The binder covers a patch of a Rieske domain-containing protein from Pseudomonadota where a largely hydrophobic helical stretch meets loops bearing a tryptophan and several positively charged side chains.

Target sequence: MSRYRIGNEADFPSNQVKACQAGGHNLAVYALRDGYYATQAACPHLKAPLAKGKVLDDRLIQCPWHRARFDIRTGEVMDWANFPPGIQMLNVVRKEKALQTYPIKVEDGVLYVEIAD

Starting 80-residue minibinder: SAEDLRTFAAFIEIIEALIDRYMKNPSDEAVAAMERFARELEKMAETNEPARFAYEILKIIVAFYKKERKEEKAKKKKQN

Computed backbone of the complex, before any changes:
């Protein structure tokens, strides 16, 4: 388990998502009311940048292209891609997949991500 | 049909390659390549259902990247 510094708490505004890199990994980092969370940066559907999506209900990240929604804390699929019309053919060739998540620790106002390298 | 799924998968592979091209080198030229493929899919869409679905998927992606290019150019203009 490797640990990487990703920034200060002030760098991550509440209710927002921000793209980050750590140890060669591309990440999306989220500031929620109860803490900070990290997932893979790319939506598993077609690699849409999740950091350009929307944080909803202090819980969900919505993919900016095809509106797939995932639980930020667990990575669980909450809605698979449902837009635009015809997306169902893509769902046949791209099965549902949860987001990879990574723990974030806060120490003295500094965020660290833990990645199994 | 199985043939339709293979055709659709081939279109999706092309779309993925276009996305990868943009990610390696964000540029108006990379977006233009996406737009060219979108126009080809649109031409086929009335008689080719896989092309119609791929067109609808790619259209959203093109719109996203065109907005990104516009915003990036506006930021550079403010900095100068």
């Amino acid at each position: 388990m490797s640990r990487y510094r990703i920034g200060n708490e002030a760098d991550f505004p509440s209710n927002q998502v921000k793209a980050c890199q750590a140890g060669g990994h591309n990440l999306a980092v989220y500031a929620l009311r109860d803490g900070y969370y990290a997932t893979q940066a790319a939506c598993p559907h077609l690699k849409a940048p999740l950091a350009k999506g929307k944080v909803l209900d202090d819980r969900l990240i919505q993919c900016p292209w095809h509106r797939a929604r995932f639980d930020i804390r667990t990575g669980e699929v909450m809605d698979w891609a449902n837009f635009p019309p015809g997306i169902q053919m893509l769902n046949v060739v791209r099965k549902e997949k949860a987001l990879q998540t990574y723990p974030i620790k806060v120490e003295d106002g500094v965020l660290y991500v833990e990645i199994a390298d | 049909s199985a043939e339709d799924l293979r055709t659709f998968a081939a279109f999706i592979e092309i779309i993925e390659a276009l996305i990868d091209r943009y990610m390696k080198n964000p540029s108006d030229e990379a977006v233009a390549a996406m737009e060219r493929f979108a126009r080809e899919l649109e031409k086929m869409a009335e008689t080719n259902e896989p092309a119609r679905f791929a067109y609808e998927i790619l259209k959203i992606i093109v719109a996203f990247y065109k907005k990104e290019r516009k915003e990036e150019k506006a930021k550079k203009k403010k900095q100068n």

Every structure and outcome here is computed, and none was measured. Each candidate applies swaps to the baseline, the best design so far, and only an improvement is carried forward. Residues belong to the binder unless marked as the target's.

Problem: If the starting design acquires Leu5Met+Met23Arg+Met44Arg+Phe53Ala, which way does binding move?

Solution: Upward, by prediction, making this the baseline. On helix 1, Met5 adds target Met89 to its contact with target Val92, and Arg23 reaches target Lys47 despite their like charges. On helix 3, Ala53 still meets target Gly86 and Met89, perhaps fitting more easily than phenylalanine. Arg44 makes no lasting contact, and Glu68 loses its salt bridge.

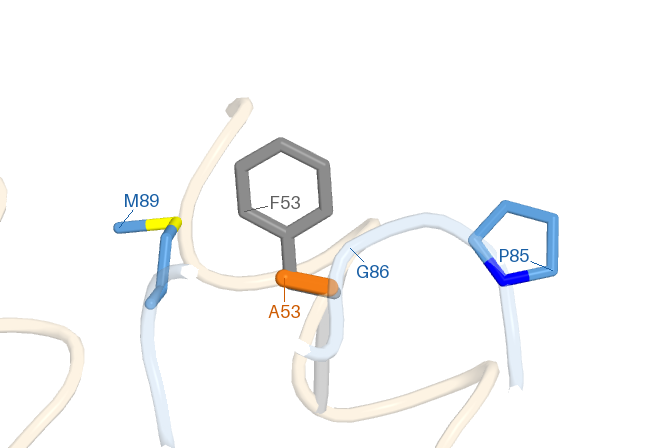
Phe53Ala, old side chain gray and new orange, beside target Pro85, Gly86 and Met89 in blue. Each close-up shows one of several predicted models, with close polar atoms joined by dashes; a bond that most other predictions lack is treated as absent in the text.

Problem: Does Ala53Tyr+Ile60Thr+Tyr65Phe bring stronger binding than the baseline's?

Solution: No, predicted binding weakens. Positions 53 and 65 keep their partners, but polar Thr60 trades target Phe83 and Pro84 for target His66, possibly leaving hydrophobic surface uncovered.

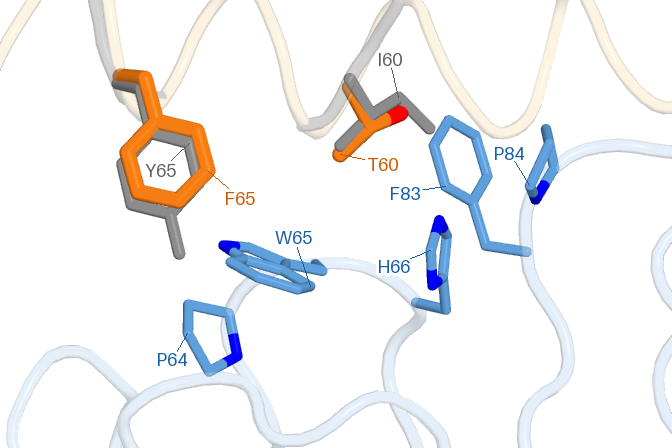
Ile60Thr+Tyr65Phe with target Trp65, His66, Phe83 and Pro84.

Problem: For Arg23Tyr+Pro50Tyr+Ile61Lys+Glu68Trp, indicate the direction of any change in binding.

Solution: Steeply downward in the prediction, with no reliable placement on the target. Ile61 lies against target Trp65 in the baseline, so lysine there may bury a charge.

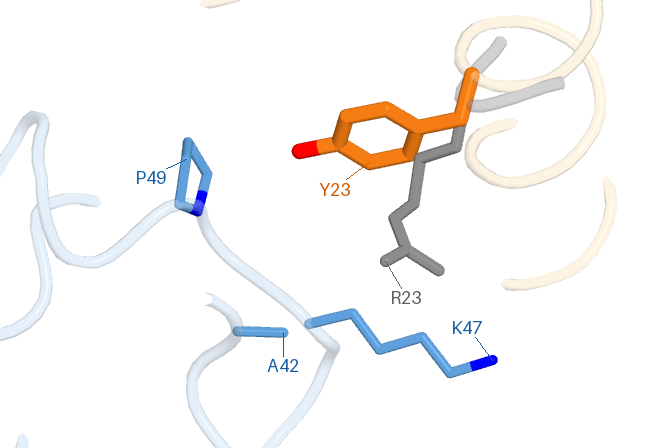
Arg23Tyr, overlaid on the baseline pose, near target Ala42, Lys47 and Pro49.

Problem: Should I worry that Ala53Val+Ile60Trp might harm binding?

Solution: Yes, binding is predicted to worsen. Val53 keeps alanine's partners, but Trp60 loses target Trp65 and Ile57 loses target Pro84. The large ring may hold the surfaces apart.

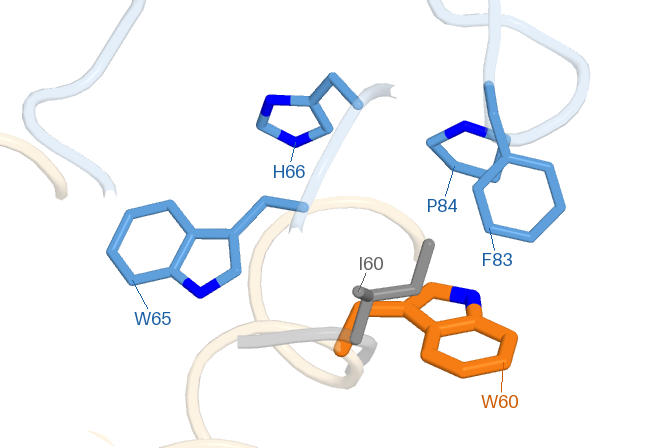
Ile60Trp among target Trp65, His66, Phe83 and Pro84.

Problem: Would the Asp20Asn+Glu56Asp+Tyr65Thr candidate outcompete the baseline?

Solution: No, it is expected to lose badly, and no convincing complex emerges. Asn20 lacks the charge that pairs with target Lys47, while the shorter Asp56 and Thr65 may fall short of target Pro84 and Trp65, respectively.

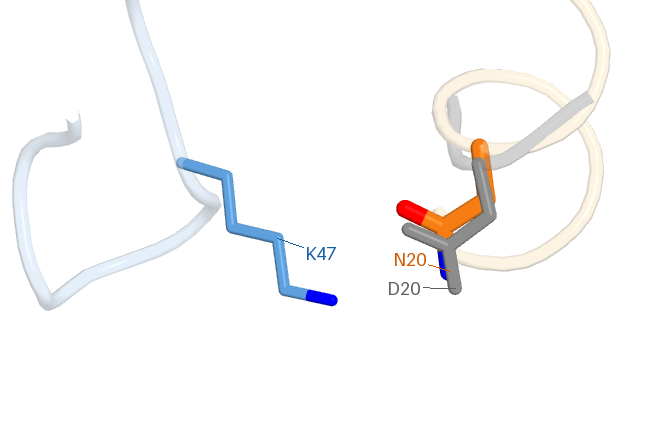
Asp20Asn, overlaid on the baseline pose, near target Lys47.

Problem: Identify the impact of Ile19Trp+Glu49Phe+Ala53Val+Ile60Leu on binding strength.

Solution: Computed strength drops sharply, and the binder's position becomes uncertain. Ile19 and Ile60 both rest on target Trp65 in the baseline, so reshaping them together may spoil the fit around that ring.

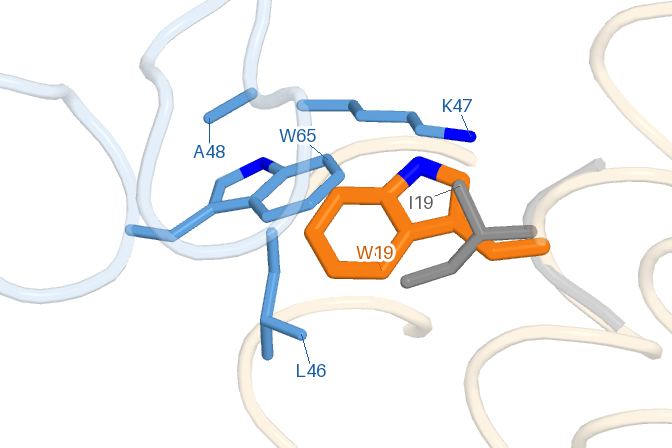
Ile19Trp, overlaid on the baseline pose, near target Leu46, Lys47 and Trp65.

Problem: If the baseline acquires Ile12Tyr+Glu16Tyr+Ile57Met, where does binding go?

Solution: Far downward, by prediction, with no dependable pose. Tyrosine cannot reproduce the salt bridge from Glu16 to target Arg94, and replacing both isoleucines may disturb the packing around target Leu90.

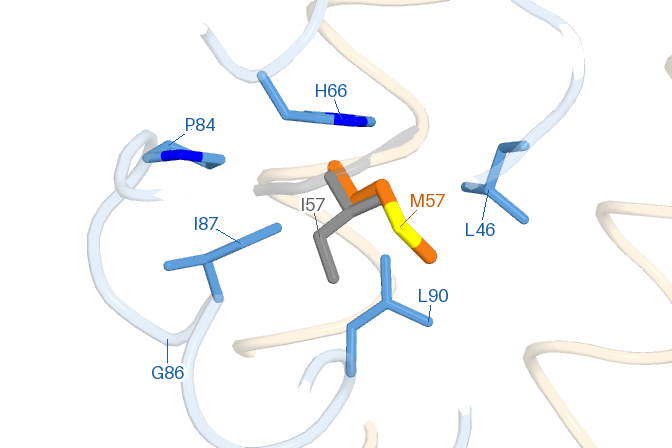
Ile57Met, overlaid on the baseline pose, near target Pro84, Ile87 and Leu90.

Problem: Does Ala9Leu+Ile14Val strengthen binding?

Solution: Yes, stronger binding is predicted, and both swaps stay. Leu9 rests against target Val93, which alanine only grazes, plausibly extending the hydrophobic contact; Val14 has no target partner. Glu56 gains a hydrogen bond to the backbone of target Gly86 and Glu68 pairs again with target Lys52, though Pro50 and Ile57 lose some packing.

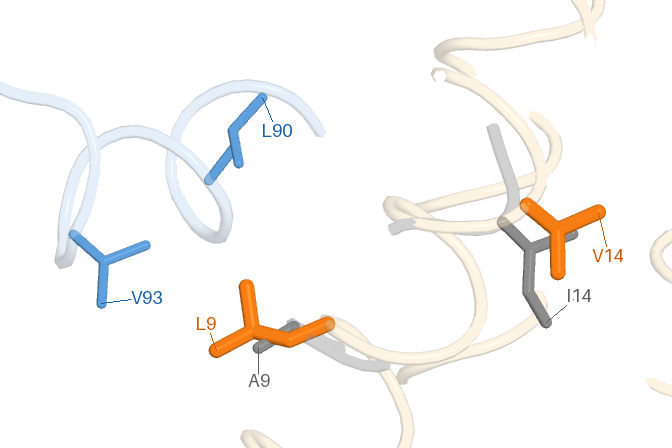
Ala9Leu+Ile14Val with target Leu90 and Val93.

Problem: For Lys59Ser+Ile60Val, give the direction of any change in binding.

Solution: Upward: modelled binding improves, and this becomes the baseline. Val60 retains target Trp65, Phe83 and Pro84, suggesting that a compact hydrophobic side chain suffices. Position 59 has no steady partner either way, so the contacts leave the gain largely unexplained.

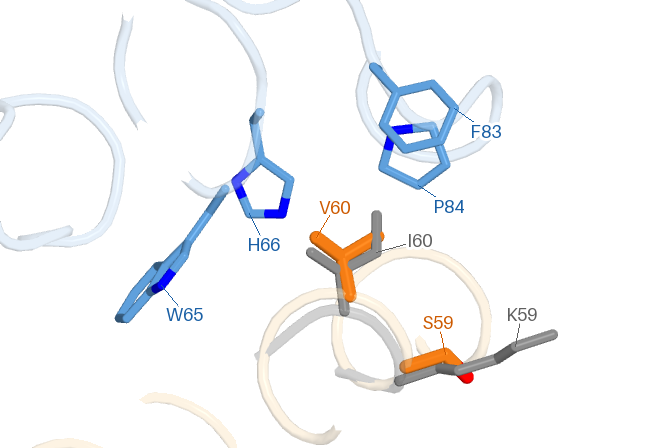
Lys59Ser+Ile60Val with target Trp65, Phe83 and Pro84.

Problem: I fear Glu49Arg+Glu68Asp+Lys77Leu might wreck binding. Should I?

Solution: No, it is predicted to enhance it, and all three swaps stay. The shorter Asp68 keeps the salt bridge to target Lys52 and Glu72 joins in, so a pair of acids may suit this lysine. Arg49 and Leu77 make no lasting contact.

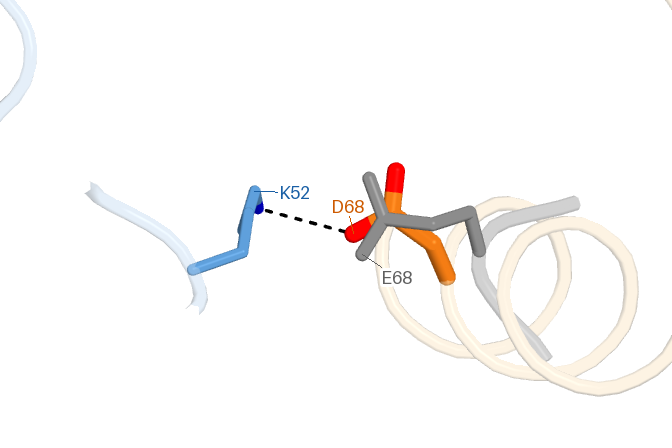
Glu68Asp beside target Lys52.

Problem: Would Met5Leu+Arg23Met outcompete the baseline for the target?

Solution: No, it is expected to lose. Leu5 touches target Val93 instead of target Met89 and Val92, and Met23 gives up the contact with target Lys47. Either loss could matter.

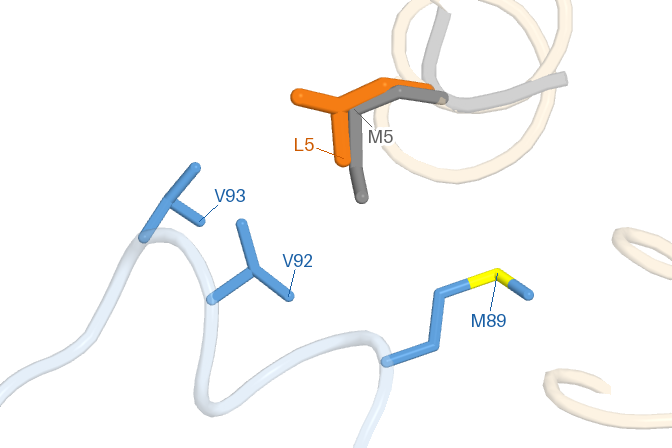
Met5Leu with target Met89, Val92 and Val93.

Problem: Identify the effect of Leu9Ala+Asp68Glu on binding strength.

Solution: Predicted strength decreases. Ala9 loses leucine's light touch on target Leu90 and Val93, and neither Glu68 nor Glu72 forms a salt bridge with target Lys52. Keeping a charge does not guarantee keeping its pairing.

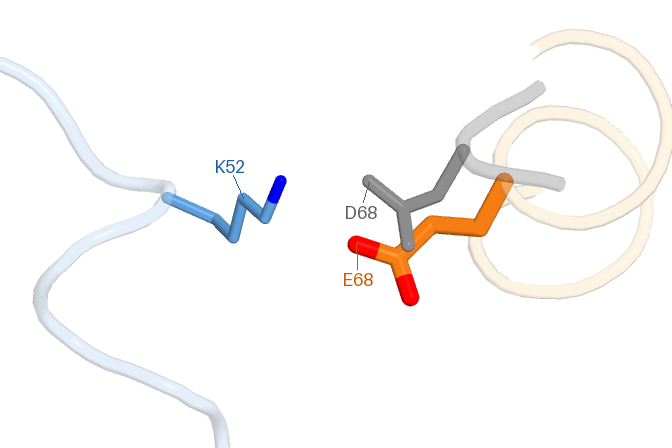
Asp68Glu beside target Lys52.

Problem: Suppose the baseline acquires Asn48Ser+Gln79Asn. Which way does binding move?

Solution: Probably nowhere; the prediction stays about flat, so the baseline stands. Neither position 48, in a loop, nor position 79, at the end of helix 3, engages the target before or after.

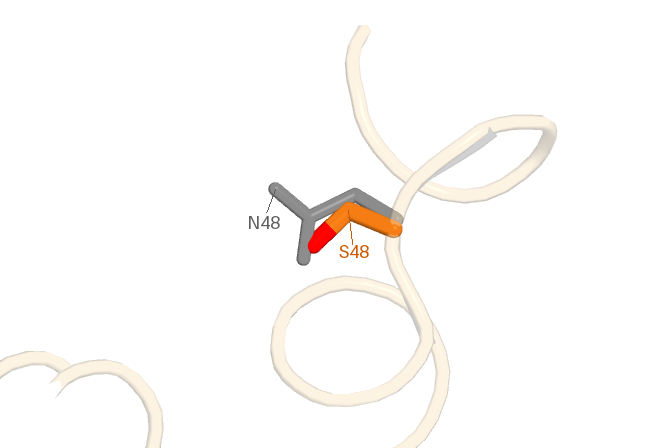
Asn48Ser, with no target residue near enough to draw.

Problem: Does Arg23Lys+Ala53Gln bring about stronger binding?

Solution: No, computed binding weakens greatly, with no trustworthy pose. Lys23 keeps a positive charge near target Lys47 but may pack differently from arginine, and the long, polar Gln53 may fit poorly against target Gly86 and Met89.

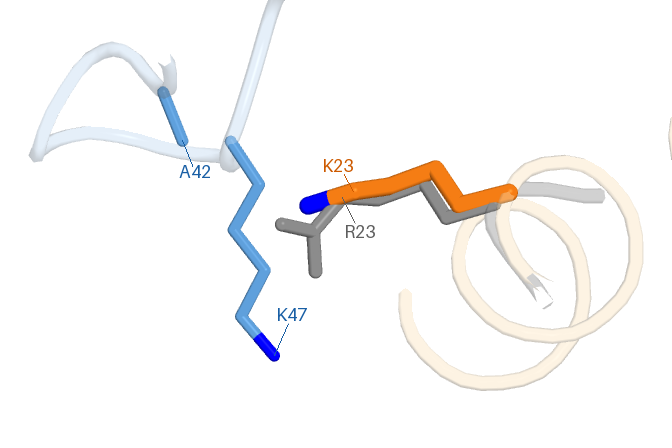
Arg23Lys, overlaid on the baseline pose, near target Ala42 and Lys47.

Problem: For Met5Leu+Ala53Asn, indicate any shift in binding.

Solution: No clear shift is predicted, and the baseline stands. Leu5 only brushes target Met89, Val92 and Val93, while Asn53 keeps target Gly86 and Met89. This hints that Arg23Met is the costlier half of Met5Leu+Arg23Met, although Asn53 could be compensating here.

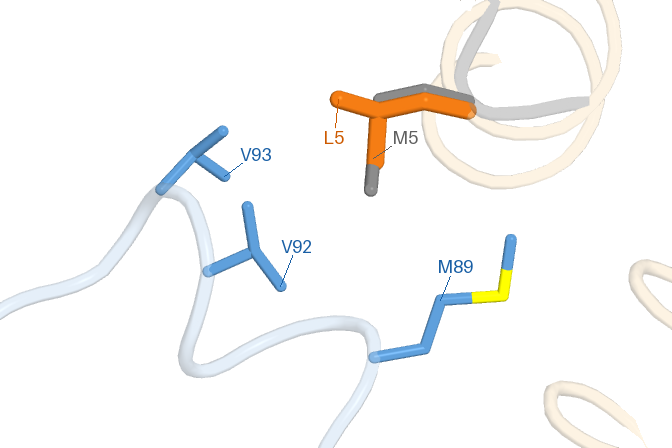
Met5Leu near target Met89, Val92 and Val93.

Problem: Is there reason to worry that Phe8Leu+Glu56Asp+Lys73Arg+Lys78Leu might damage binding?

Solution: Yes, binding is predicted to worsen. Leu8 keeps target Met89 and Leu90, but Asp56, perhaps too short, loses the hydrogen bond to target Gly86. Positions 73 and 78 stay out of contact, while Glu72 loses its salt bridge.

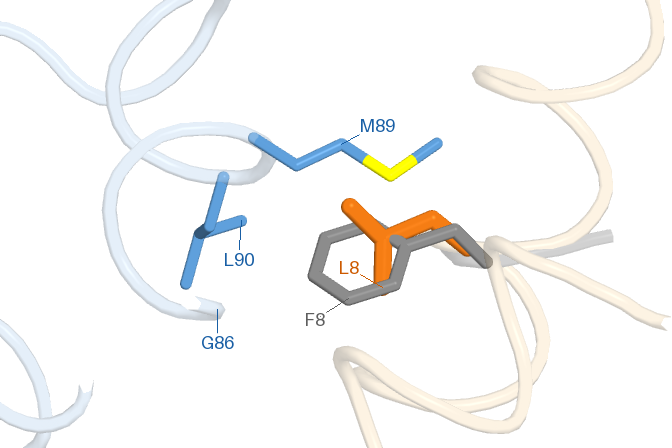
Phe8Leu with target Gly86, Met89 and Leu90.

Problem: Would Met5Tyr+Phe8Trp+Pro50Leu+Glu56Phe beat the baseline for the target?

Solution: No, it is expected to lose heavily, and it cannot be placed reliably. Larger side chains at 5, 8 and 50 may crowd target Met89, and a phenylalanine side chain cannot hydrogen-bond to target Gly86.

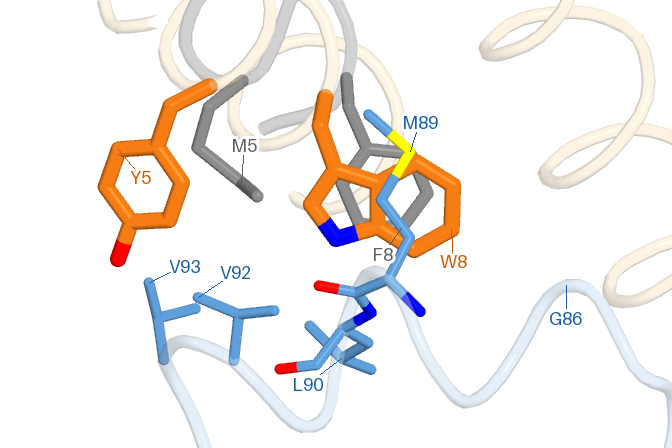
Met5Tyr+Phe8Trp, overlaid on the baseline pose, near target Met89, Leu90, Val92 and Val93.

Problem: Identify the impact of Ile61Val+Glu72Thr on binding.

Solution: Modelled strength is essentially unaffected, and the baseline stands. Val61 keeps target Trp65 but loses target His66, and Thr72 gives up the salt bridge to target Lys52. Both lost contacts therefore appear dispensable.

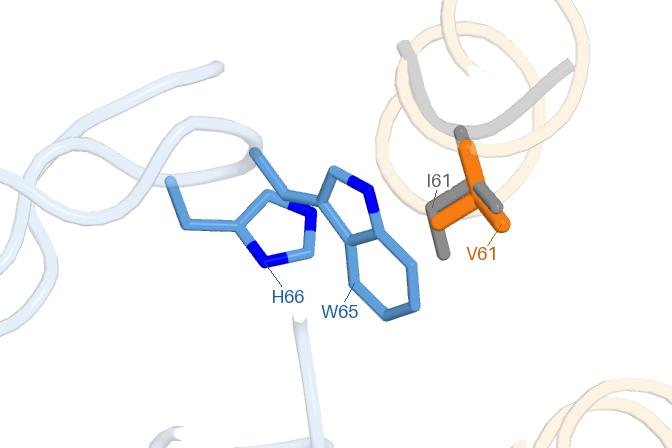
Ile61Val beside target Trp65 and His66.

Problem: If the baseline takes on Ala53Phe+Val60Gln, which way does binding move?

Solution: Downward, by prediction. Phe53 adds bulk without new partners. Gln60 gains a hydrogen bond to the backbone of target Trp65 but loses target Pro84, so the polar contact may not repay the lost packing.

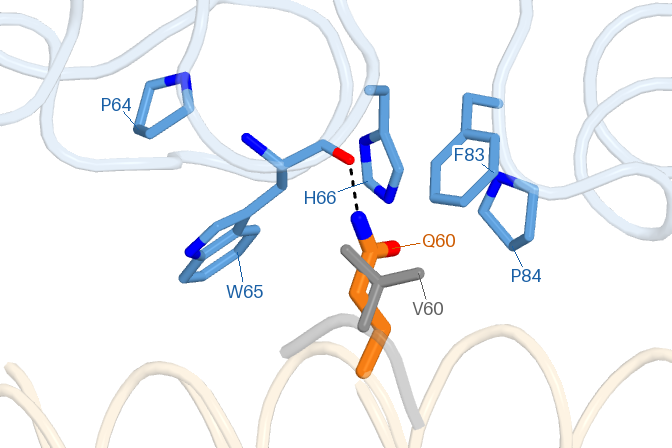
Val60Gln among target Trp65, His66, Phe83 and Pro84.

The best design overall is the baseline established by Glu49Arg+Glu68Asp+Lys77Leu, which also carries Leu5Met+Met23Arg+Met44Arg+Phe53Ala, Ala9Leu+Ile14Val and Lys59Ser+Ile60Val. It is predicted to bind far better than the starting design, through a confidently modelled interface.

Final sequence: SAEDMRTFLAFIEVIEALIDRYRKNPSDEAVAAMERFARELEKRAETNRPARAAYEILSVIVAFYKKDRKEEKAKKLKQN

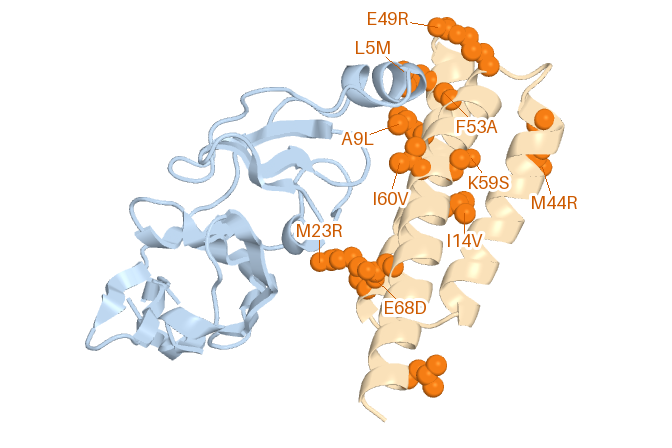
The final complex, target pale blue and binder pale orange, with side chains that differ from the start as orange spheres.

The predictions favor a hydrophobic center with polar contacts around it, though every candidate combines swaps, so preferences at single positions are inferences. Met5, Phe8 and Ile12 cover the target's helical Met89, Leu90 and Val92, with Leu9 at the margin and Ile57 against target Gly86 and Ile87. Ile19, Val60, Ile61, Phe64 and Tyr65 surround target Trp65 with aliphatic and aromatic side chains. Position 60 seems best compact and nonpolar, reaching target Phe83 and Pro84 as well. Position 53 suits alanine and appears to tolerate asparagine.

Around that center, the predictions favor acids: Glu16 for target Arg94, Asp20 for target Lys47, Asp68 for target Lys52 and Glu56 for the backbone of target Gly86. Arg23 appears worth keeping despite the like charge nearby. They disfavor candidates that crowd the hydrophobic patches with larger rings, put a polar side chain at 60 or a charge at 61, or remove the acid at 16, 20 or 56.